# Shaping a nanobody interface with a UPF0297 protein

The starting design is a nanobody modelled against UPF0297 protein SAMN04487771_101015 from Eubacteriales. It lies across a patch of helices and loops, touching it with all three complementarity-determining regions (CDRs) and a little framework.

Target sequence: MGDIMDTQYFRAVQDQKKMEVADVIRQVYEALTEKGYNPINQLVGYIMSGDPTYITSYKSARSLIMKVERDEIVEELMKAYVETKLS

Starting nanobody: DVQLVESGGGLVQPGGSLRLSCAASGFTSSIDEMSWFRQAPGKEREFIGAIEVSDGSTYYADSEKGRFTISRDNSKNTLYLQMNSLRPEDTAVYYCAARDPGALGGSAGYKYWGQGTLVTVSS

Computed backbone of the complex, before any changes:
């Protein structure tokens, strides 16, 4: 009973975090695109360097992306790649 | 062409306050974002924060959070940096910078730079 409840709770927390990271990526991508940046180039530059100046401050996108860790961003992207390209 | 001129630097005691200004002139209507950077002797240039021209969104580097405020007077094309609770570690040349929309890169994407204004925090 406790192990089942703990497993269900852990999965729920992980699902909420995954949705949060995906939504941050989407909003940042859209903000970069609206301001005429190349969003893939700027996101890759941010992920590789940690330099927040890669991400526009438009619509608070710079503040938003700093609320998630860069390894969480990479993990989400890799999961999406595995799900869509390796199955 | 865009020209940026900082002013307001000087000597201030620890715990004091100082307000820097950056006057922008030239073809400023194309500017996407204005930012403050600083460089202490022997250190790399450090990003302090920025303001998005179109919607007023601001961002502050974590180390300056709560002590510095960035604002812009839309009618005068002037960027401000209000610095409070100054410490000796804040001693640096402070630069105003600006970038065009879609400019490639991180800090390298800031095409326009001022000459800088010196802030010295010392007792």
């Amino acid at each position: 009973m406790g192990d089942i409840m703990d497993t269900q709770y852990f999965r729920a927390v992980q699902d909420q975090k995954k949705m949060e990271v995906a939504d941050v990526i989407r909003q940042v991508y859209e903000a970069l695109t609206e301001k005429g940046y190349n969003p893939i180039n700027q996101l890759v530059g941010y992920i590789m360097s940690g330099d927040p100046t890669y991400i526009t401050s438009y619509k608070s996108a710079r503040s938003l992306i700093m609320k998630v860790e860069r390894d969480e961003i990479v993990e989400e992207l890799m999961k999406a790649y595995v799900e869509t390209k390796l199955s | 062409d865009v020209q940026l001129v900082e002013s307001g630097g000087g000597l201030v005691q620890p715990g004091g306050s100082l307000r820097l200004s950056c006057a922008a002139s030239g073809f400023t209507s194309s500017i996407d974002e204005m930012s403050w950077f600083r460089q202490a002797p022997g250190k790399e240039r450090e990003f302090i924060g920025a303001i998005e021209v179109s919607d007023g969104s601001t961002y502050y580097a974590d180390s300056e959070k709560g002590r510095f405020t960035i604002s812009r007077d839309n009618s005068k094309n002037t960027l401000y940096l209000q610095m409070n609770s100054l410490r000796p570690e804040d001693t640096a040349v402070y630069y105003c910078a600006a970038r065009d929309p879609g400019a490639l890169g991180g800090s390298a994407g800031y095409k326009y730079w001022g000459q800088g204004t010196l802030v010295t925090v010392s007792s």

Numbering is sequential along each chain and follows no antibody scheme. Acidic residues in CDR1 and CDR2 pair with the target's Lys35 and Arg62, and CDR2 also lies along the target loop from Ser57 to Lys59. CDR3 reaches target Tyr37, Asn41, Gln42 and Thr53, while framework Phe47 rests on target Pro52 and Thr53.

Structures and outcomes alike are computed: a prediction, not an assay, decides how each mutation fares. Each round modifies the best design so far and is judged against it.

## Round 1: p.Tyr59Gln

Tyr59 in CDR2 lies against target Pro52, Arg62, Ser63 and Met66. With glutamine there, the modelled interaction gets much weaker, so tyrosine stays. The variant cannot be placed reliably, but a narrow, flexible amide is probably a poor substitute for a ring spread over this helical surface.

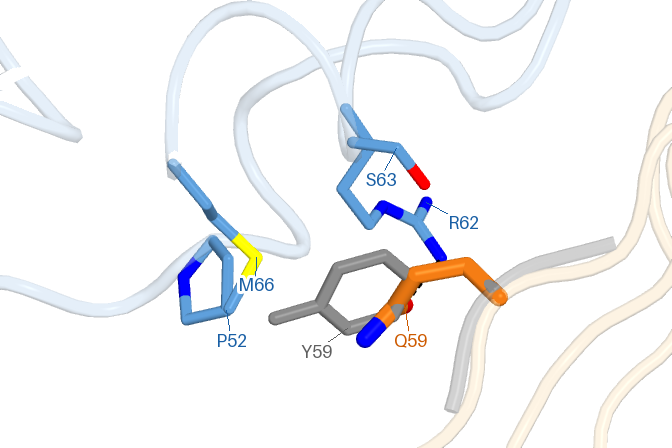
The p.Tyr59Gln site, with the old side chain gray, the new one orange, and target Pro52, Arg62, Ser63 and Met66 blue. Throughout, dashed lines are the polar contacts of just the one model drawn; only those that persist from model to model count as bonds in the text.

## Round 2: p.Ser107Thr

Ser107 in CDR3 hydrogen-bonds through its backbone to target Thr53. Threonine weakens the modelled interaction and is dropped. It keeps that bond and adds one to target Asp51, but binder Ser54 loses its bond to target Lys35, and binder Arg99 comes near the similarly charged target Arg62. The branched side chain may shift the loop at a cost elsewhere.

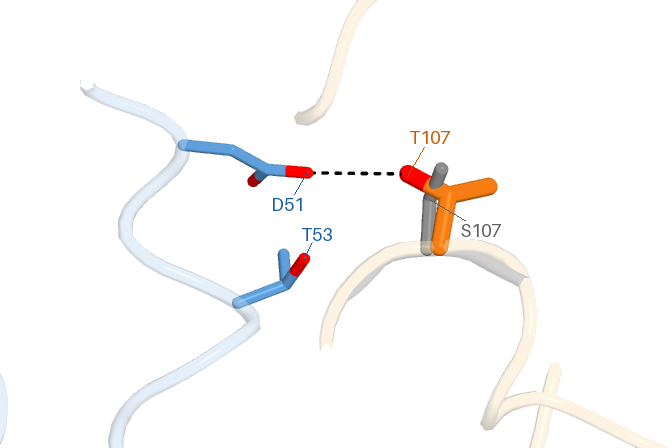
The p.Ser107Thr mutation beside target Asp51 and Thr53.

## Round 3: p.Gly106Asn

Gly106 in CDR3 only grazes target Asp51, Thr53 and Tyr54. The modelled interaction is weaker with asparagine, and glycine remains. No dependable pose emerges; the loop may need glycine's backbone freedom, or there may be little room for a side chain.

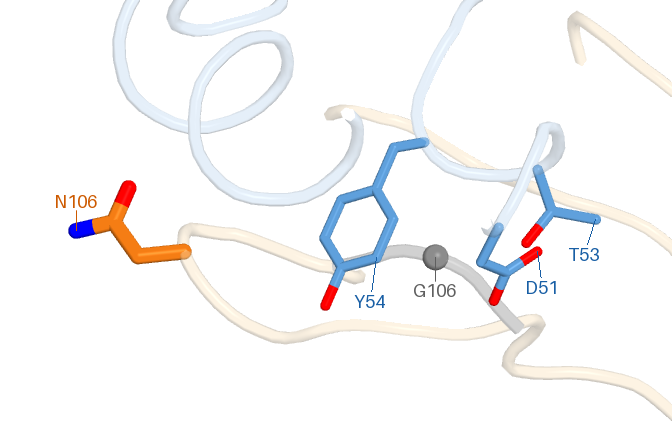
The p.Gly106Asn variant laid onto the earlier pose, with target Asp51, Thr53 and Tyr54.

## Round 4: p.Glu33Tyr

Glu33 in CDR1 forms a salt bridge with target Arg62 and a hydrogen bond with target Ser57. Tyrosine makes the modelled interaction far weaker and is discarded. The variant's placement is uncertain, though exchanging a carboxylate for a bulky neutral ring presumably sacrifices the charge pairing.

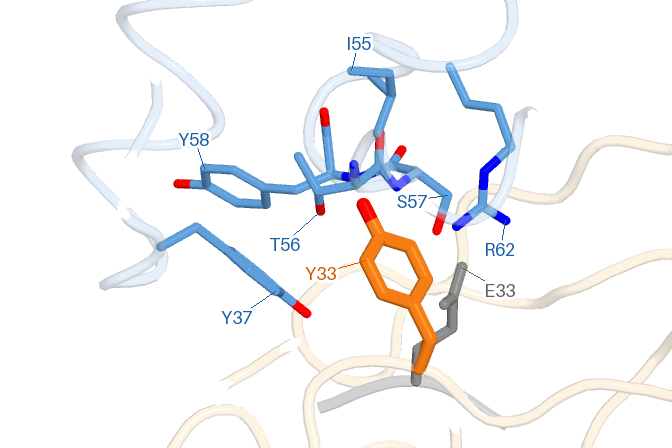
The p.Glu33Tyr variant superimposed on the earlier pose, among target residues including Tyr37, Ser57 and Arg62.

## Round 5: p.Asp55Ala

Asp55 in CDR2 sits against target Tyr58 and hydrogen-bonds to the backbone of target Lys59. Trimming it to alanine greatly weakens the modelled interaction, so aspartate is retained. The new contacts cannot be read with confidence. A methyl group accepts no hydrogen bond, which likely costs CDR2 an anchor on this loop.

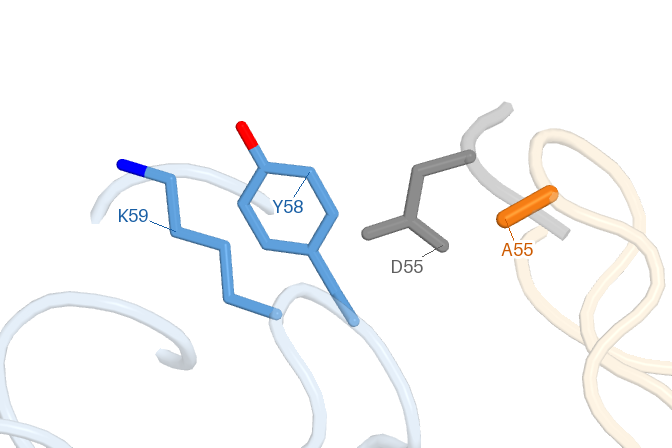
The p.Asp55Ala mutation next to target Tyr58 and Lys59.

## Round 6: p.Gly106His

Histidine now replaces CDR3's Gly106, which skims target Asp51, Thr53 and Tyr54. The modelled interaction becomes much weaker, and glycine stays. Again there is no trustworthy pose. That histidine fares worse than the smaller asparagine suggests crowding, although a need for glycine's flexibility could also contribute.

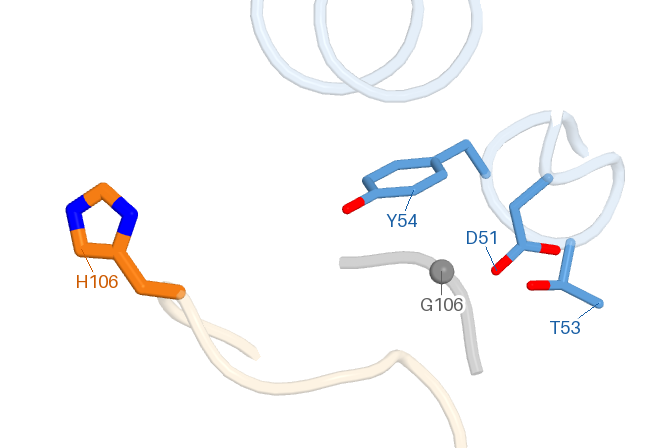
The p.Gly106His variant overlaid on the earlier pose, near target Asp51, Thr53 and Tyr54.

## Round 7: p.Pro101Ala

Pro101 in CDR3 makes only glancing contact with target Lys35. With alanine the modelled interaction gets stronger, and this becomes the best design so far. Ala101 itself just brushes target Lys35 and Tyr37, but binder Asp32 now packs against Lys35. The benefit may be indirect, with removal of proline's ring letting the neighbouring loops settle.

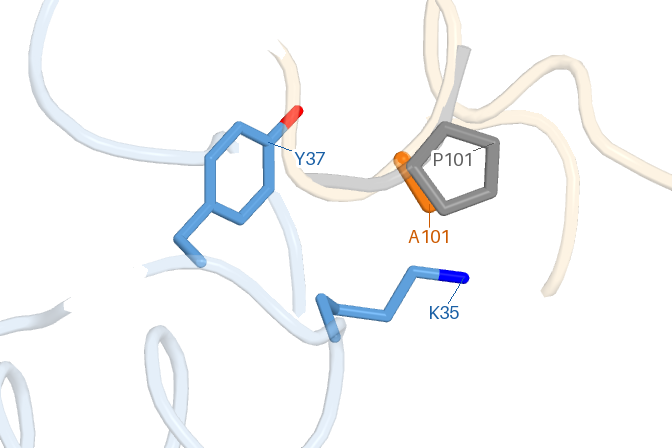
The p.Pro101Ala mutation with target Lys35 and Tyr37.

## Round 8: p.Tyr110Arg

Tyr110 in CDR3 leans on target Thr53. Arginine leaves the modelled interaction far weaker and is not kept. Without a reliable pose the cause is conjecture, but the mutation removes an aromatic face and adds positive charge in the neighbourhood of target Arg62.

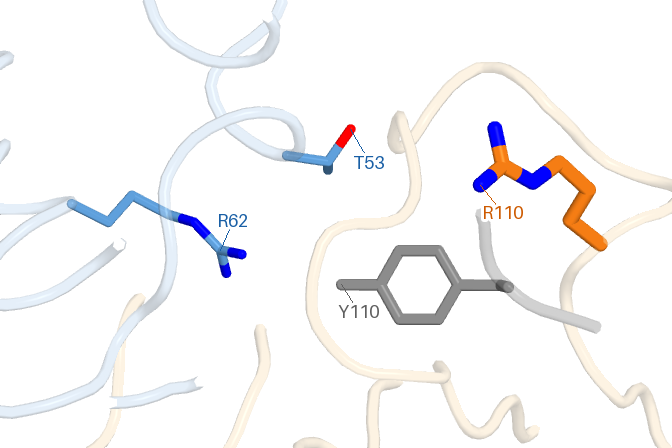
The p.Tyr110Arg variant laid onto the earlier pose, with target Thr53 and Arg62.

## Round 9: p.Ser54Gln

Ser54 in CDR2 hydrogen-bonds to target Lys35. Glutamine strengthens the modelled interaction and is carried forward alongside Ala101. Gln54 keeps the bond and also packs against target Tyr58, probably because its longer side chain can serve both partners. Elsewhere, binder Ser57 gains a hydrogen bond to the backbone of target Ser60, and binder Phe47 recovers its starting contact with target Pro52. Binder Asp32 gives up its salt bridge to Lys35.

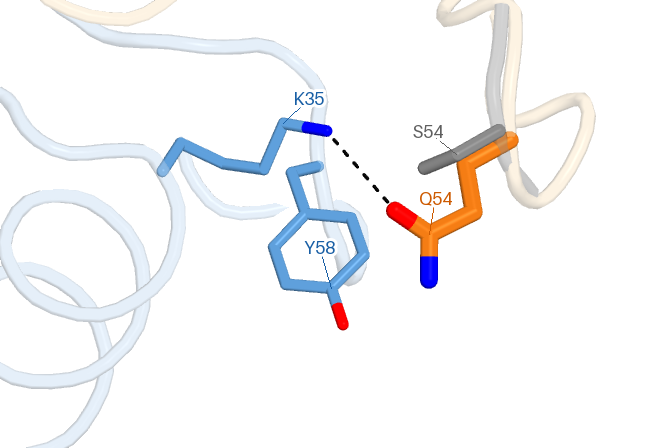
The p.Ser54Gln mutation beside target Lys35 and Tyr58.

## Round 10: p.Ala108Gly

Ala108 in CDR3 has no consistent contact with the target. On changing it to glycine, the modelled interaction gets much weaker, so alanine stays. The contacts do not explain this, and the variant has no well-defined placement. Alanine may help hold CDR3 in shape.

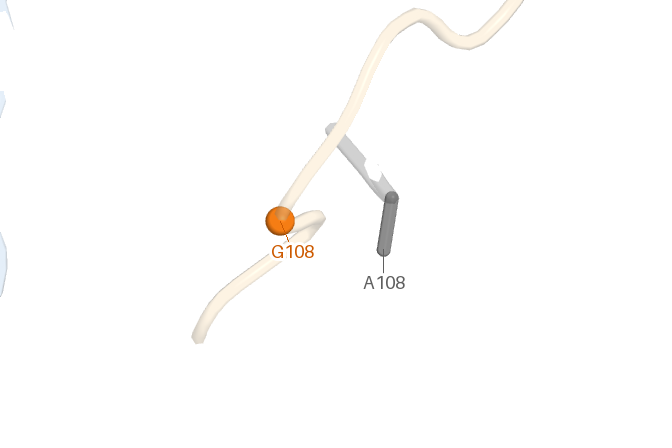
The p.Ala108Gly variant overlaid on the earlier pose, with no target residue close enough to draw.

## Round 11: p.Leu104Trp

Leu104 in CDR3 rests against target Asn41. The modelled interaction is about as strong with tryptophan, and leucine is retained. Trp104 lies against the same asparagine and finds no new partner, suggesting that there is room for bulk here but little to gain from it.

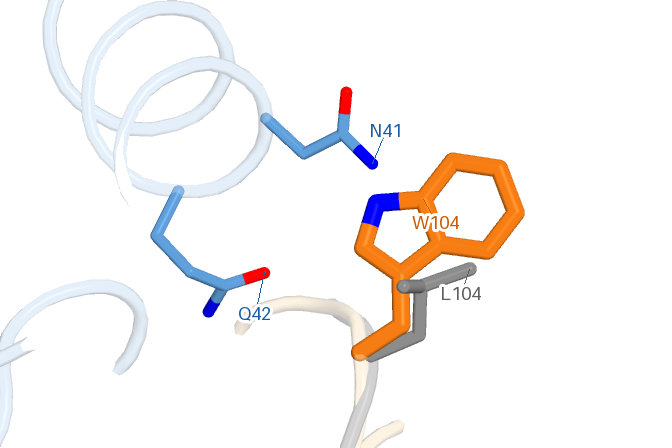
The p.Leu104Trp mutation near target Asn41 and Gln42.

## Round 12: p.Glu52Asn

Glu52 in CDR2 forms a salt bridge with target Lys35 and lies against target Ser57 and Tyr58. Asparagine leaves the modelled interaction essentially unchanged, so glutamate stays. Asn52 keeps the packing and hydrogen-bonds to target Ser57, while binder Asp32 resumes its salt bridge with Lys35, which may compensate for the lost charge. Binder Ser57 also gains a bond to target So60's residue, but binder Phe47 leaves target Pro52 and binder Arg99 nears target Arg62.

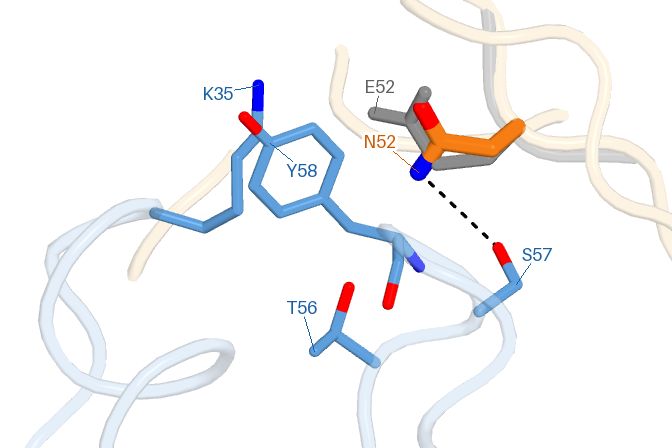
The p.Glu52Asn mutation with target Lys35, Thr56, Ser57 and Tyr58.

## Round 13: p.Asp32Glu

Asp32 in CDR1 now packs against target Lys35 and Tyr37 and hydrogen-bonds to target Tyr37 and Thr56. Lengthening it to glutamate makes the modelled interaction much weaker, and aspartate remains. Glu32 keeps the same partners, yet hydrogen bonds vanish between binder Glu33 and the target Ser57 backbone, and between binder Gly105 and target Gln42. Binder Phe47 and Arg99 change as in round 12. The extra methylene may push the surrounding interface out of register.

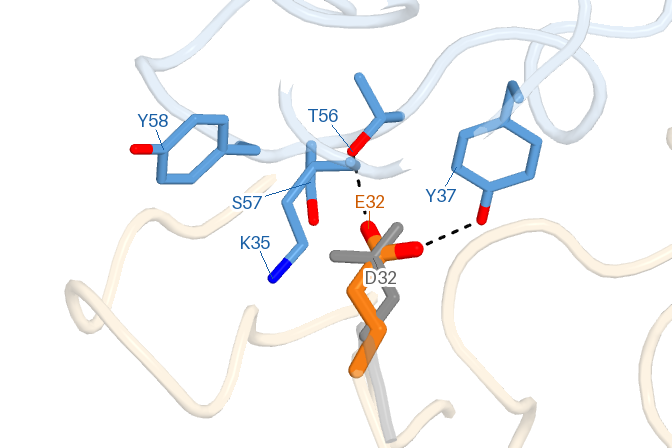
The p.Asp32Glu mutation among target Lys35, Tyr37, Thr56, Ser57 and Tyr58.

## Round 14: p.Gly102Tyr

Gly102 in CDR3 shares a backbone-to-backbone hydrogen bond with target Lys35. A far weaker modelled interaction follows with tyrosine, which is dropped. That bond is gone, and Tyr102 merely grazes target Gly36. Binder Ser107 gains a backbone bond to target Asp51, but binder Asp32, Glu33 and Phe47 lose contacts with target Thr56, the Ser57 backbone and Pro52, respectively. Glycine probably allows a close backbone approach that tyrosine prevents.

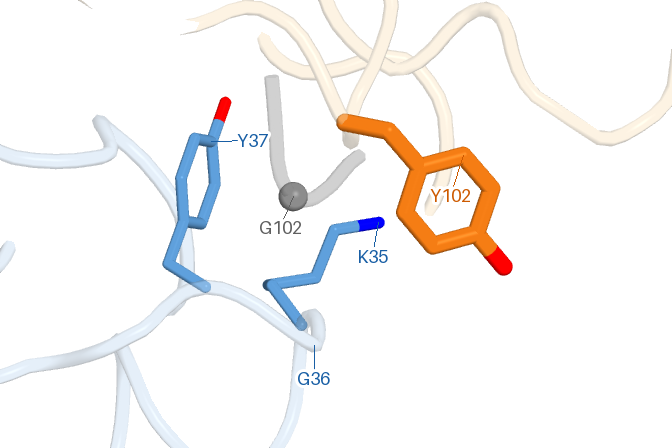
The p.Gly102Tyr mutation beside target Lys35, Gly36 and Tyr37.

## Round 15: p.Ser107Pro

Proline replaces CDR3's Ser107, whose backbone bonds to target Thr53. The modelled interaction weakens, and serine is kept. Pro107 packs against target Asp51 but loses the Thr53 bond, plausibly because proline has no backbone NH. Binder Glu33 also loses its bond to the target Ser57 backbone, and binder Phe47 its contact with target Pro52. Since threonine keeps the Thr53 bond and still fares worse than serine, a small, unconstrained residue seems to matter too.

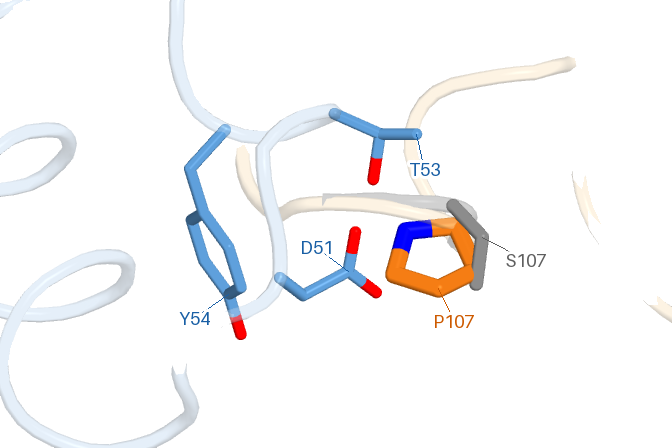
The p.Ser107Pro mutation with target Asp51, Thr53 and Tyr54.

## Round 16: p.Tyr59Ala

Alanine removes the CDR2 ring that covers target Pro52, Arg62, Ser63 and Met66. The modelled interaction gets far weaker, so Tyr59 stays. Ala59 reaches only Arg62. Binder Thr58 gains a backbone bond to target Ser63 and binder Arg99 settles against target Tyr37, while binder Asp32 loses its packing on Tyr37 and its bond to target Thr56. Together with the glutamine result, this suggests that the ring's broad surface is what counts.

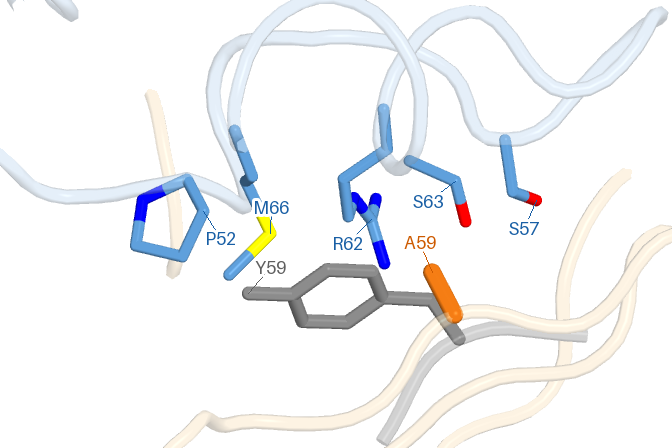
The p.Tyr59Ala mutation with target Pro52, Ser57, Arg62, Ser63 and Met66.

## The final design: p.Pro101Ala and p.Ser54Gln

The best design overall carries p.Pro101Ala and p.Ser54Gln. Its modelled interaction is much stronger than that of the starting design, and its interface is predicted with moderate confidence.

Final nanobody: DVQLVESGGGLVQPGGSLRLSCAASGFTSSIDEMSWFRQAPGKEREFIGAIEVQDGSTYYADSEKGRFTISRDNSKNTLYLQMNSLRPEDTAVYYCAARDAGALGGSAGYKYWGQGTLVTVSS

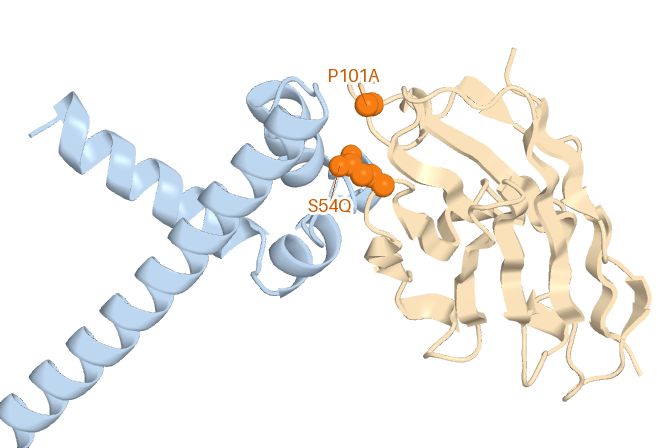
The whole final complex, with the target pale blue, the binder pale orange, and the changed side chains Gln54 and Ala101 as orange spheres.

## What this target wants from a binder

On the target's helical surface, the predictions favor aromatic side chains: binder Tyr59 over Pro52, Arg62, Ser63 and Met66, and binder Tyr110 against Thr53. They also favor well-placed acids, with binder Glu33 facing target Arg62, Asp55 at the target Lys59 backbone, and the short Asp32 beside target Tyr37 and Thr56. At binder position 54, a longer polar side chain that reaches both target Lys35 and Tyr58 is preferred.

In CDR3, the predictions favor small residues: alanine at 101 and 108, glycine at 102 and 106, and serine at 107. Binder positions 52 and 104 look more forgiving, accepting asparagine and tryptophan respectively without gain.

The changes to avoid are removing the binder's contact tyrosines, neutralizing Glu33 or Asp55, lengthening Asp32, adding bulk at Gly102 or Gly106, and branching or stiffening Ser107. Even a residue with no steady target contact, such as Ala108, can be costly to change in these predictions.